Mutations in a designed minibinder against a bacterial Cry22Aa domain

The target is the Ig-like domain-containing region of the pesticidal crystal protein Cry22Aa, from bacteria.

Target sequence: MKTTKLAIATILMISVASTSCKKGCMDGDAENYSSEAKKDDGSCVYAPTITLNGQSTITLSVGDTYTELGATAENADGSTAEVTVDNSDVNTSQVGTYTVTYSAENEHGEALVTRTVIVEINQSSYLVNWAVDCPDCGTTTFPLADPTVTAGATESDLLLDGFFTLVGGTAEATISGTSITFPQQTISITGGQIDFSGTGTMNSSGTAFTVDFTYDNTVPLVGGSGTATATYTKQ

Starting binder sequence: NEILIRLIEEIIRILIRLILDVERRERRAREEARRNGPNGGPGGEPDEEELRRLKAELKELRAEFQEAMQMLQAAKAAA

Predicted structure:
């Protein structure tokens, strides 16, 4: 009789333990998530939630100023958490993709969010003053001058005003990434014309670009044809 | 007549030389200002009045060059 009462009590103790639901945090997003929890006991705790101010990807032209837009952080109870910003990787003087890191922590955990900053060569990279050097241009046959560069018809187009020393003129160019192209074109003057085209490359700092020109100048006394490599350096 | 054409051509050659000299002087003025910048010299900005004068001179010489080219074209067409 005692063994039967002990066995029933043992079975009841086992049954109570087996039917007792393990309590804990059932939310997989919580810091104290328990995969064994069968009932939520309201114990879930969370790291802060970080929200970026503005876009998560920012695109700048090389040489632009980086403006820190910041982020906000909020605890689960609605209180604010302090955000630590690390934007020391951003180098707007070089083409590249940079990461800004935002962190916030509370007594429960840490949150971490990033912003991507892309620094590129685009139209605005060219809208500065340039000095040209072209030792192979000849004195009169393809005499390049320091241009005034303005935006053309599209975001990919440039106008180089004052293109030639002797007559000025405006050259047209198109850009794609670091590439610059002068499509086949003509600058006409009294008594002749200068036909030319070129292809070139901007460096990764946006401080110099080279162009390989092909030209045919039919202007009397000064004309000639050939090829030349020009270097344009940012003033 | 051939003598007139040669005179106009010589004027054009002189104008070309003058244009190239003004451009060289302008480039030199900018280069000197850069070398005399804050770390190797003071506000190394170019003399704006000098550069303005050189740019005005360049514009005038280019206009004279174009006019001389028109005269050459007319002289050759009459011959």

The structures described here were computed, as were the binding outcomes read from their interfaces; nothing was measured.

The first mutant carried Ile19Arg + Leu20Gln + Arg34Leu, all in the binder's helix 1. Predicted binding was strongly reduced, and the starting design remained the template. There, Ile19 had rested on the target's Leu166, Leu20 had brushed Thr139 and Thr165, and Arg34 had lightly touched Gln235. The mutant's model gave no reliable placement on the target, so no new contacts can be read. A likely contributor is the charge that Arg19 brought to a greasy contact.

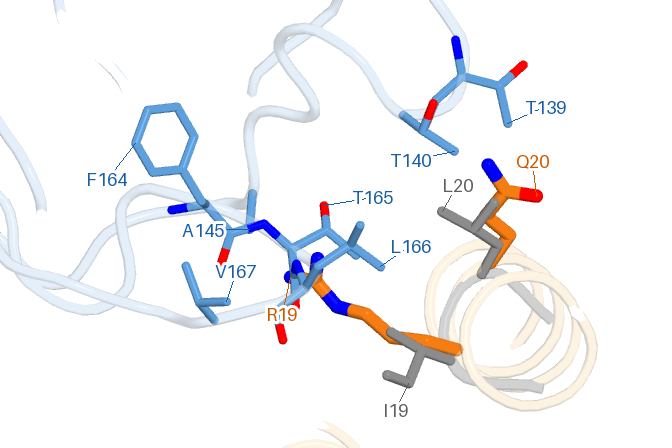
Close-up of Ile19Arg and Leu20Gln laid onto the earlier design's pose, with the old side chains gray, the new ones orange and target residues including Thr139, Thr165 and Leu166 blue. Throughout, dashed lines are the polar contacts of just the one model drawn; the discussion ignores those that don't recur across predictions.

The next mutant combined Arg13Phe + Arg34Pro in helix 1 with Gln66Trp in helix 2. Predicted binding was again strongly reduced, and the template was kept. Arg13 had made slight contact with the target's Leu221, Arg34 with Gln235, and Gln66 with Val167, Ile189 and Thr190. The model no longer held the binder in a dependable position. Proline fits poorly within a helix, which may have contributed, but the three substitutions cannot be separated.

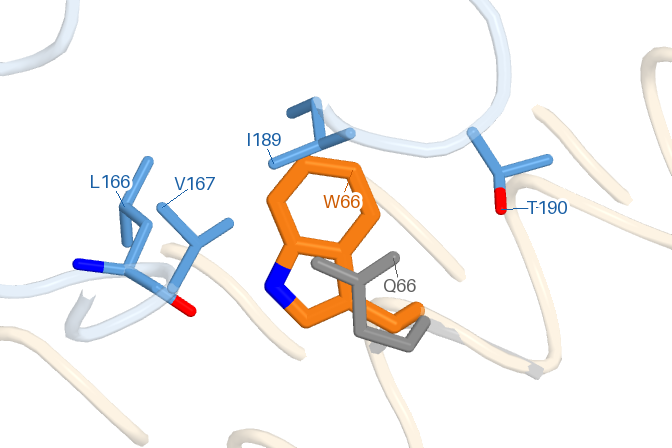
Close-up of Gln66Trp laid onto the earlier design's pose, with target residues Leu166, Val167, Ile189 and Thr190.

Helix 2 took all three changes in the following mutant: Leu58Tyr + Gln66Lys + Gln70Ala. Predicted binding fell sharply, leaving the template as it was. Leu58 had no lasting contact with the target, Gln66 touched Val167, Ile189 and Thr190 only lightly, and Gln70 lay against Thr190. The new interface could not be resolved with confidence. One possible reason is the positive charge placed at position 66, beside the nonpolar Val167 and Ile189.

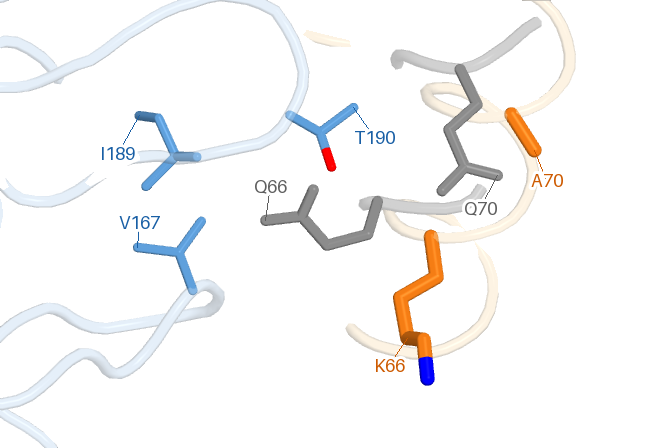
Close-up of Gln66Lys and Gln70Ala, with target residues Val167, Ile189 and Thr190.

Glu9Val + Arg13Ile + Ile16Met, all in helix 1, made up the next mutant. Predicted binding was much reduced and the template did not change. In the template Glu9 rested on the target's Leu221, Arg13 grazed the same residue, and Ile16 packed against Leu166 and Val222. No trustworthy pose emerged to show what replaced these contacts. Valine is shorter than glutamate, so some reach toward Leu221 may have been lost.

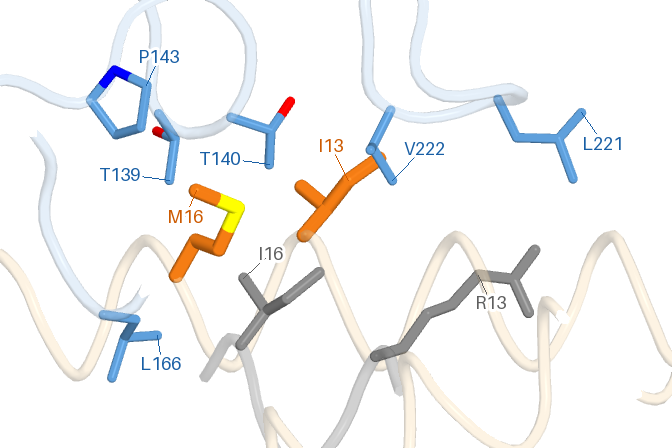
Close-up of Arg13Ile and Ile16Met, with target residues including Leu166, Leu221 and Val222.

Another mutant joined Ile16Met + Ile19Leu in helix 1 to Gln73Met in helix 2. Its predicted binding was strongly reduced, and the template stood. Ile16 had packed on the target's Leu166 and Val222, Ile19 on Leu166, while Gln73 had made passing contact with Thr190 and Gly191. The model left the binder's position uncertain. Two of these substitutions merely exchange one nonpolar side chain for another, and the old contacts do not explain so large a loss.

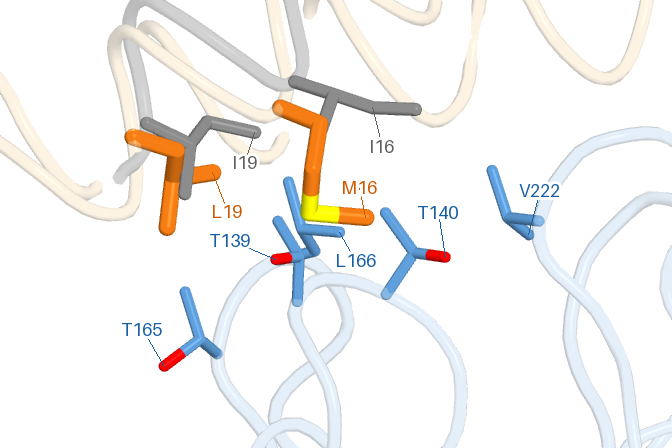
Close-up of Ile16Met and Ile19Leu, with target residues including Thr165, Leu166 and Val222.

Then came Glu9Ala + Glu23Asp in helix 1, together with Gln66Tyr in helix 2. Predicted binding dropped steeply, so the template was retained. Glu9 had lain on the target's Leu221 and Glu23 on Thr165; Gln66 had only skimmed Val167, Ile189 and Thr190. The replacement contacts could not be assigned. Both glutamates gave way to shorter side chains, which perhaps weakened those two contacts, though Gln66Tyr may matter as much.

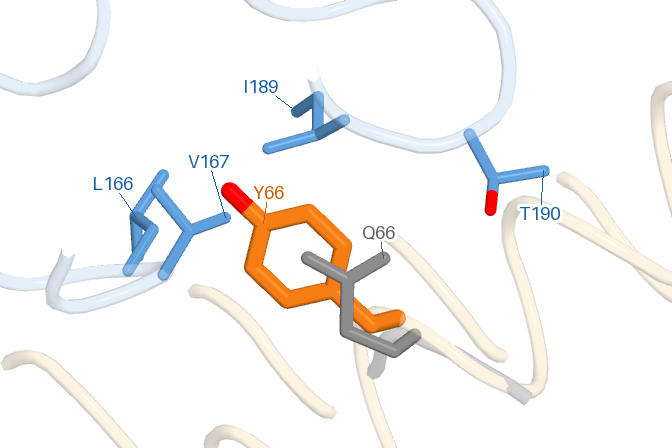
Close-up of Gln66Tyr laid onto the earlier design's pose, with target residues Leu166, Val167, Ile189 and Thr190.

Arg27Gly in helix 1 was paired with Gln66Glu + Met69Ala in helix 2. Predicted binding was greatly reduced; the template remained in place. Arg27 had lightly met the target's Val132 and Asp146, Gln66 had touched Val167, Ile189 and Thr190, and Met69 had packed on Thr190 and Pro220. The mutant had no well-defined interface in the model. Alanine offers much less nonpolar surface than methionine, a plausible but unisolated part of the loss.

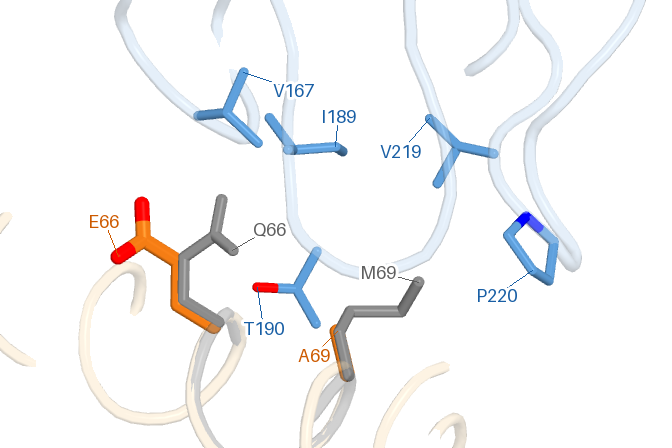
Close-up of Gln66Glu and Met69Ala laid onto the earlier design's pose, with target residues including Val167, Ile189, Thr190 and Pro220.

The next mutant carried Leu20His in helix 1 and Met69His + Gln73Arg in helix 2. Predicted binding was strongly reduced, and the template carried on unchanged. Leu20 had made slight contact with the target's Thr139 and Thr165, Met69 had packed on Thr190 and Pro220, and Gln73 had brushed Thr190 and Gly191. Where the binder now sat was unclear. Histidine is more polar than methionine and may suit the nonpolar Pro220 less well.

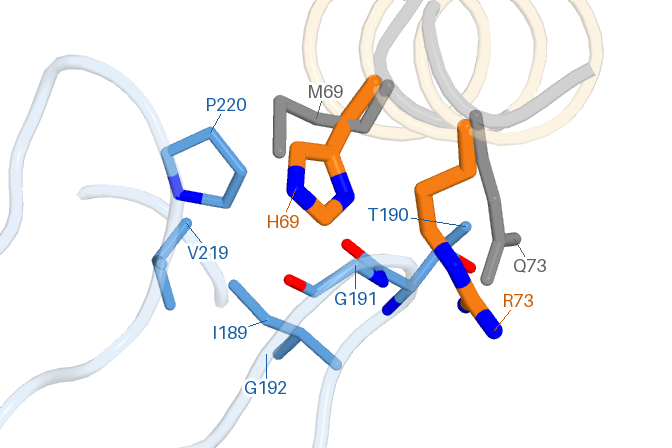
Close-up of Met69His and Gln73Arg laid onto the earlier design's pose, with target residues including Thr190, Gly191 and Pro220.

Glu9Asp + Ile16Thr in helix 1 were then combined with Gln70Met in helix 2. Predicted binding was far lower than the template's, which was therefore kept. The template had Glu9 against the target's Leu221, Ile16 against Leu166 and Val222, and Gln70 against Thr190. The model offered no firm view of the altered contacts. Threonine put a polar group beside two nonpolar target residues, which may have hurt, though the other substitutions could also be responsible.

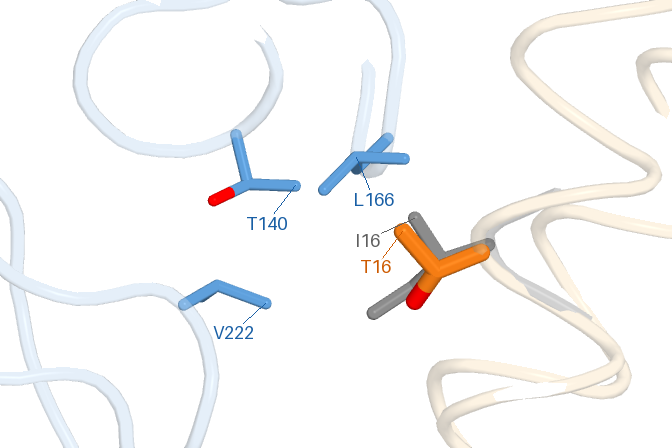
Close-up of Ile16Thr laid onto the earlier design's pose, with target residues Thr140, Leu166 and Val222.

A double mutant followed, Ile12Met in helix 1 + Arg62Ser in helix 2. Predicted binding was strongly reduced and the template persisted. Ile12 had packed on the target's Leu221. Arg62 had hydrogen-bonded to the backbone of Phe164 and Thr165 while also resting on Thr165 and Leu166. The new pose was too uncertain to interpret. Serine is far shorter than arginine and probably could not cover the same ground.

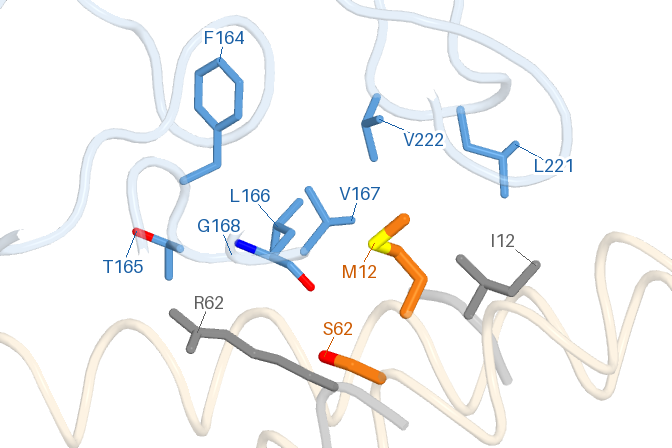
Close-up of Ile12Met and Arg62Ser laid onto the earlier design's pose, with target residues including Phe164, Thr165, Leu166 and Leu221.

Position 62 changed again in Arg62Tyr + Gln66Glu, both in helix 2. Predicted binding was much reduced, with the template still the starting design. The substitutions replaced Arg62, with its backbone hydrogen bonds to the target's Phe164 and Thr165, and Gln66, which lightly touched Val167, Ile189 and Thr190. Again the binder could not be placed securely. A bulky aromatic ring may be a poor stand-in for arginine's flexible chain, but Gln66Glu clouds the comparison.

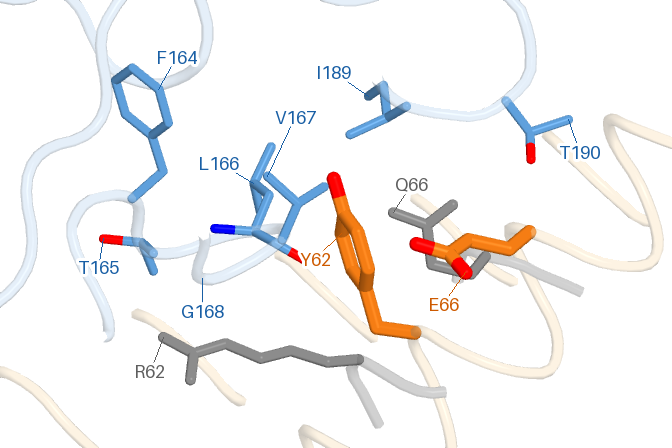
Close-up of Arg62Tyr and Gln66Glu laid onto the earlier design's pose, with target residues including Phe164, Thr165, Val167 and Ile189.

The next mutant paired Arg62Gln + Met69Val in helix 2. Predicted binding was greatly improved, and this mutant became the template. Gln62 kept a hydrogen bond to the backbone of the target's Thr165 and its packing on Leu166, but gave up the bond to Phe164. Val69 stayed on Pro220 and added Gly191 and Val219 in place of Thr190. Nearby, Phe65 reached Val219 and Gln73 engaged Gly191, while Ile16 let go of Val222. Both new side chains probably suited their surroundings, one polar and one nonpolar; their shares of the gain are unknown.

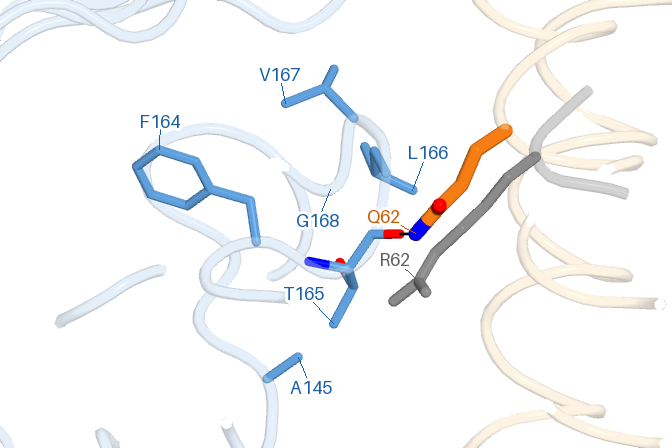
Close-up of Arg62Gln, with target residues including Phe164, Thr165, Leu166 and Val167.

On that template, Glu23Asn in helix 1 was combined with Lys55Gln + Gln70Ala in helix 2. Predicted binding was improved, and all three substitutions were carried forward. Asn23 still packed on the target's Thr165 and Ala70 on Thr190, whereas Gln55 lost Lys55's faint contact with Thr148. Ile16 regained Val222. The preserved contacts suggest that smaller side chains sufficed at 23 and 70, without showing which change helped. Gln70Ala had also appeared in a much weaker mutant, so its partners or the template evidently matter.

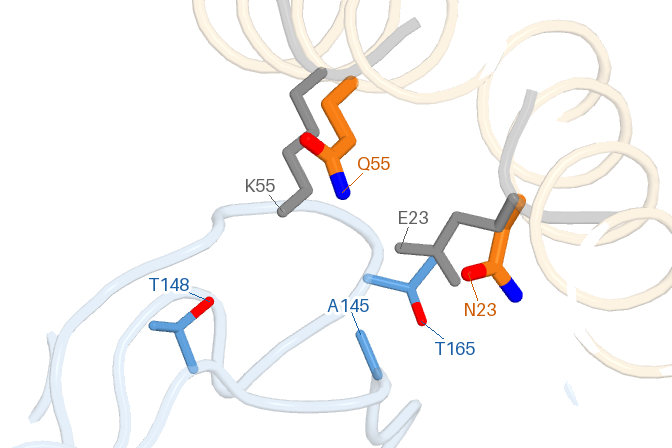
Close-up of Glu23Asn and Lys55Gln, with target residues Ala145, Thr148 and Thr165.

Arg27Lys + Ala29Thr in helix 1 and Leu58Phe in helix 2 came next. Predicted binding was essentially unchanged, so the template was not replaced. Lys27 preserved both the hydrogen bond to the backbone of the target's Val132 and the salt bridge with Asp146, as expected when one positive charge replaces another. Position 29 stayed clear of the target. Phe58 packed on Thr165, which Leu58 had barely reached, but Gln62 lost its packing on Leu166.

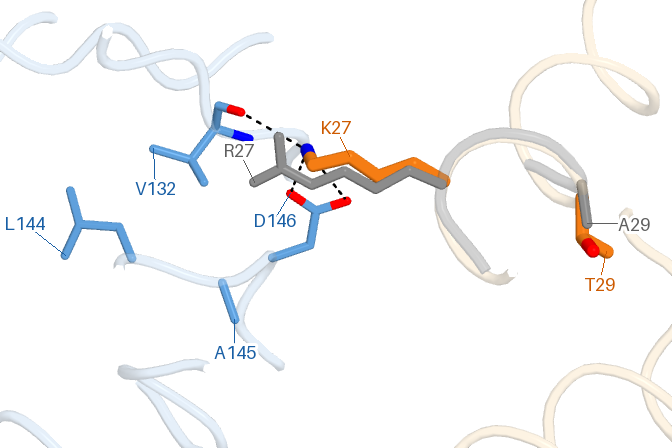
Close-up of Arg27Lys and Ala29Thr, with target residues Val132, Leu144, Ala145 and Asp146.

Glu9Gly + Arg34Val in helix 1 were joined by Val69Lys in helix 2. Predicted binding was strongly reduced, and the template was kept. Val69 had been packing on the target's Ile189, Gly191, Val219 and Pro220; Glu9 had rested on Leu221, and Arg34 had just met Gln235. The model lost its grip on where the binder belonged. A charged lysine in the largely nonpolar setting of position 69 is a likely contributor, though not an isolated one.

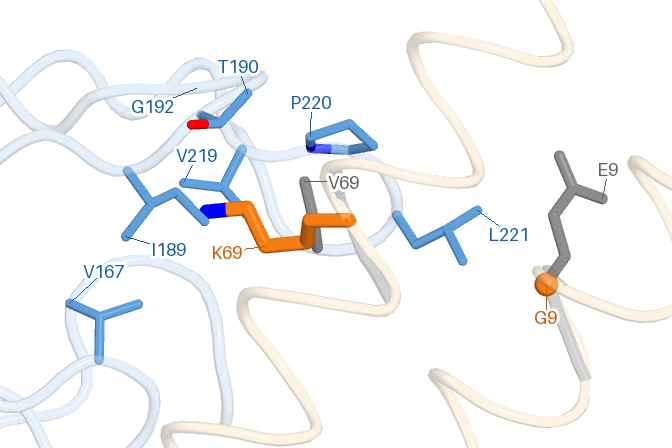
Close-up of Glu9Gly and Val69Lys laid onto the earlier design's pose, with target residues including Ile189, Val219, Pro220 and Leu221.

One further mutant carried Ile14Glu + Ile16Ala + Arg30Lys, all in helix 1. Predicted binding was improved, and it replaced the template. Glu14, like Ile14, stayed off the target. Ala16 kept only a trace of the contact with Leu166 and Val222, but Leu20 now packed on Pro143 and Leu166, and Arg27 on Val132. Lys30 formed a salt bridge with Asp146, which Arg30 had scarcely touched in the template. That pairing of opposite charges may have helped, as may the new packing, although Gln62 moved off Leu166.

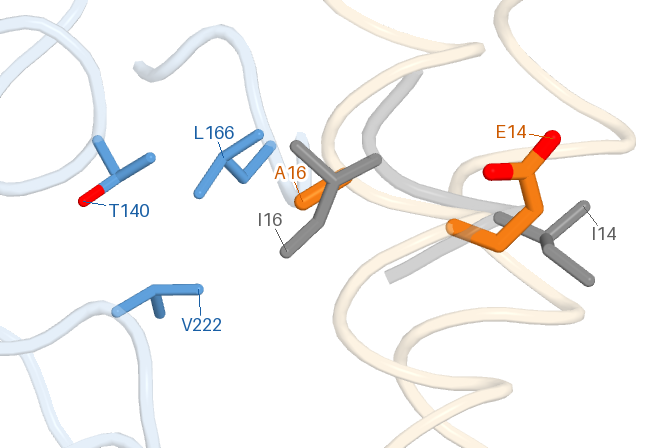
Close-up of Ile14Glu and Ile16Ala, with target residues Thr140, Leu166 and Val222.

This last mutant was the best of the run, with predicted binding far better than the starting design's. It combined Ile14Glu, Ile16Ala, Glu23Asn, Arg30Lys, Lys55Gln, Arg62Gln, Met69Val and Gln70Ala.

Final binder sequence: NEILIRLIEEIIRELARLILDVNRRERRAKEEARRNGPNGGPGGEPDEEELRRLQAELKELQAEFQEAVAMLQAAKAAA

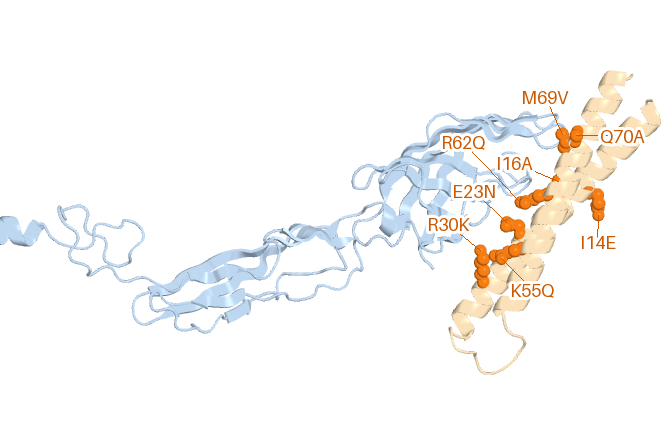
The whole final complex, with the target pale blue, the binder pale orange and the side chains that differ from the start shown as orange spheres.

Taken together, the predictions favor a binder that lays two helices on this target, with nonpolar side chains over its greasy patches and polar or charged ones at the edges. In helix 1, Glu9, Ile12 and Arg13 meet Leu221, and Ile19 and Leu20 cover the area around Leu166. Every replacement tried at these five positions accompanied a large loss, always alongside other changes, so keeping them is the cautious choice. Position 16 tolerated alanine in the final combination, while mutants with methionine or threonine there fared badly. Near Asp146, positive charge is favored at 27 and 30: lysine served at both, whereas glycine at 27 appeared in a failing mutant.

In helix 2, Phe65 packs across Leu166, Val167, Val219 and Val222 and was never varied. Position 62 favors glutamine, which hydrogen-bonds to the backbone of Thr165; serine and tyrosine did poorly in their combinations. Gln66 is best left alone, since tryptophan, tyrosine, lysine and glutamate all came with large losses. Position 69 wants a compact nonpolar side chain such as valine against Ile189, Val219 and Pro220, and alanine, histidine and lysine are best avoided there. A small alanine is enough at 70, beside Thr190. Because nearly all the substitutions arrived in groups, these are leanings for each position, not settled rules.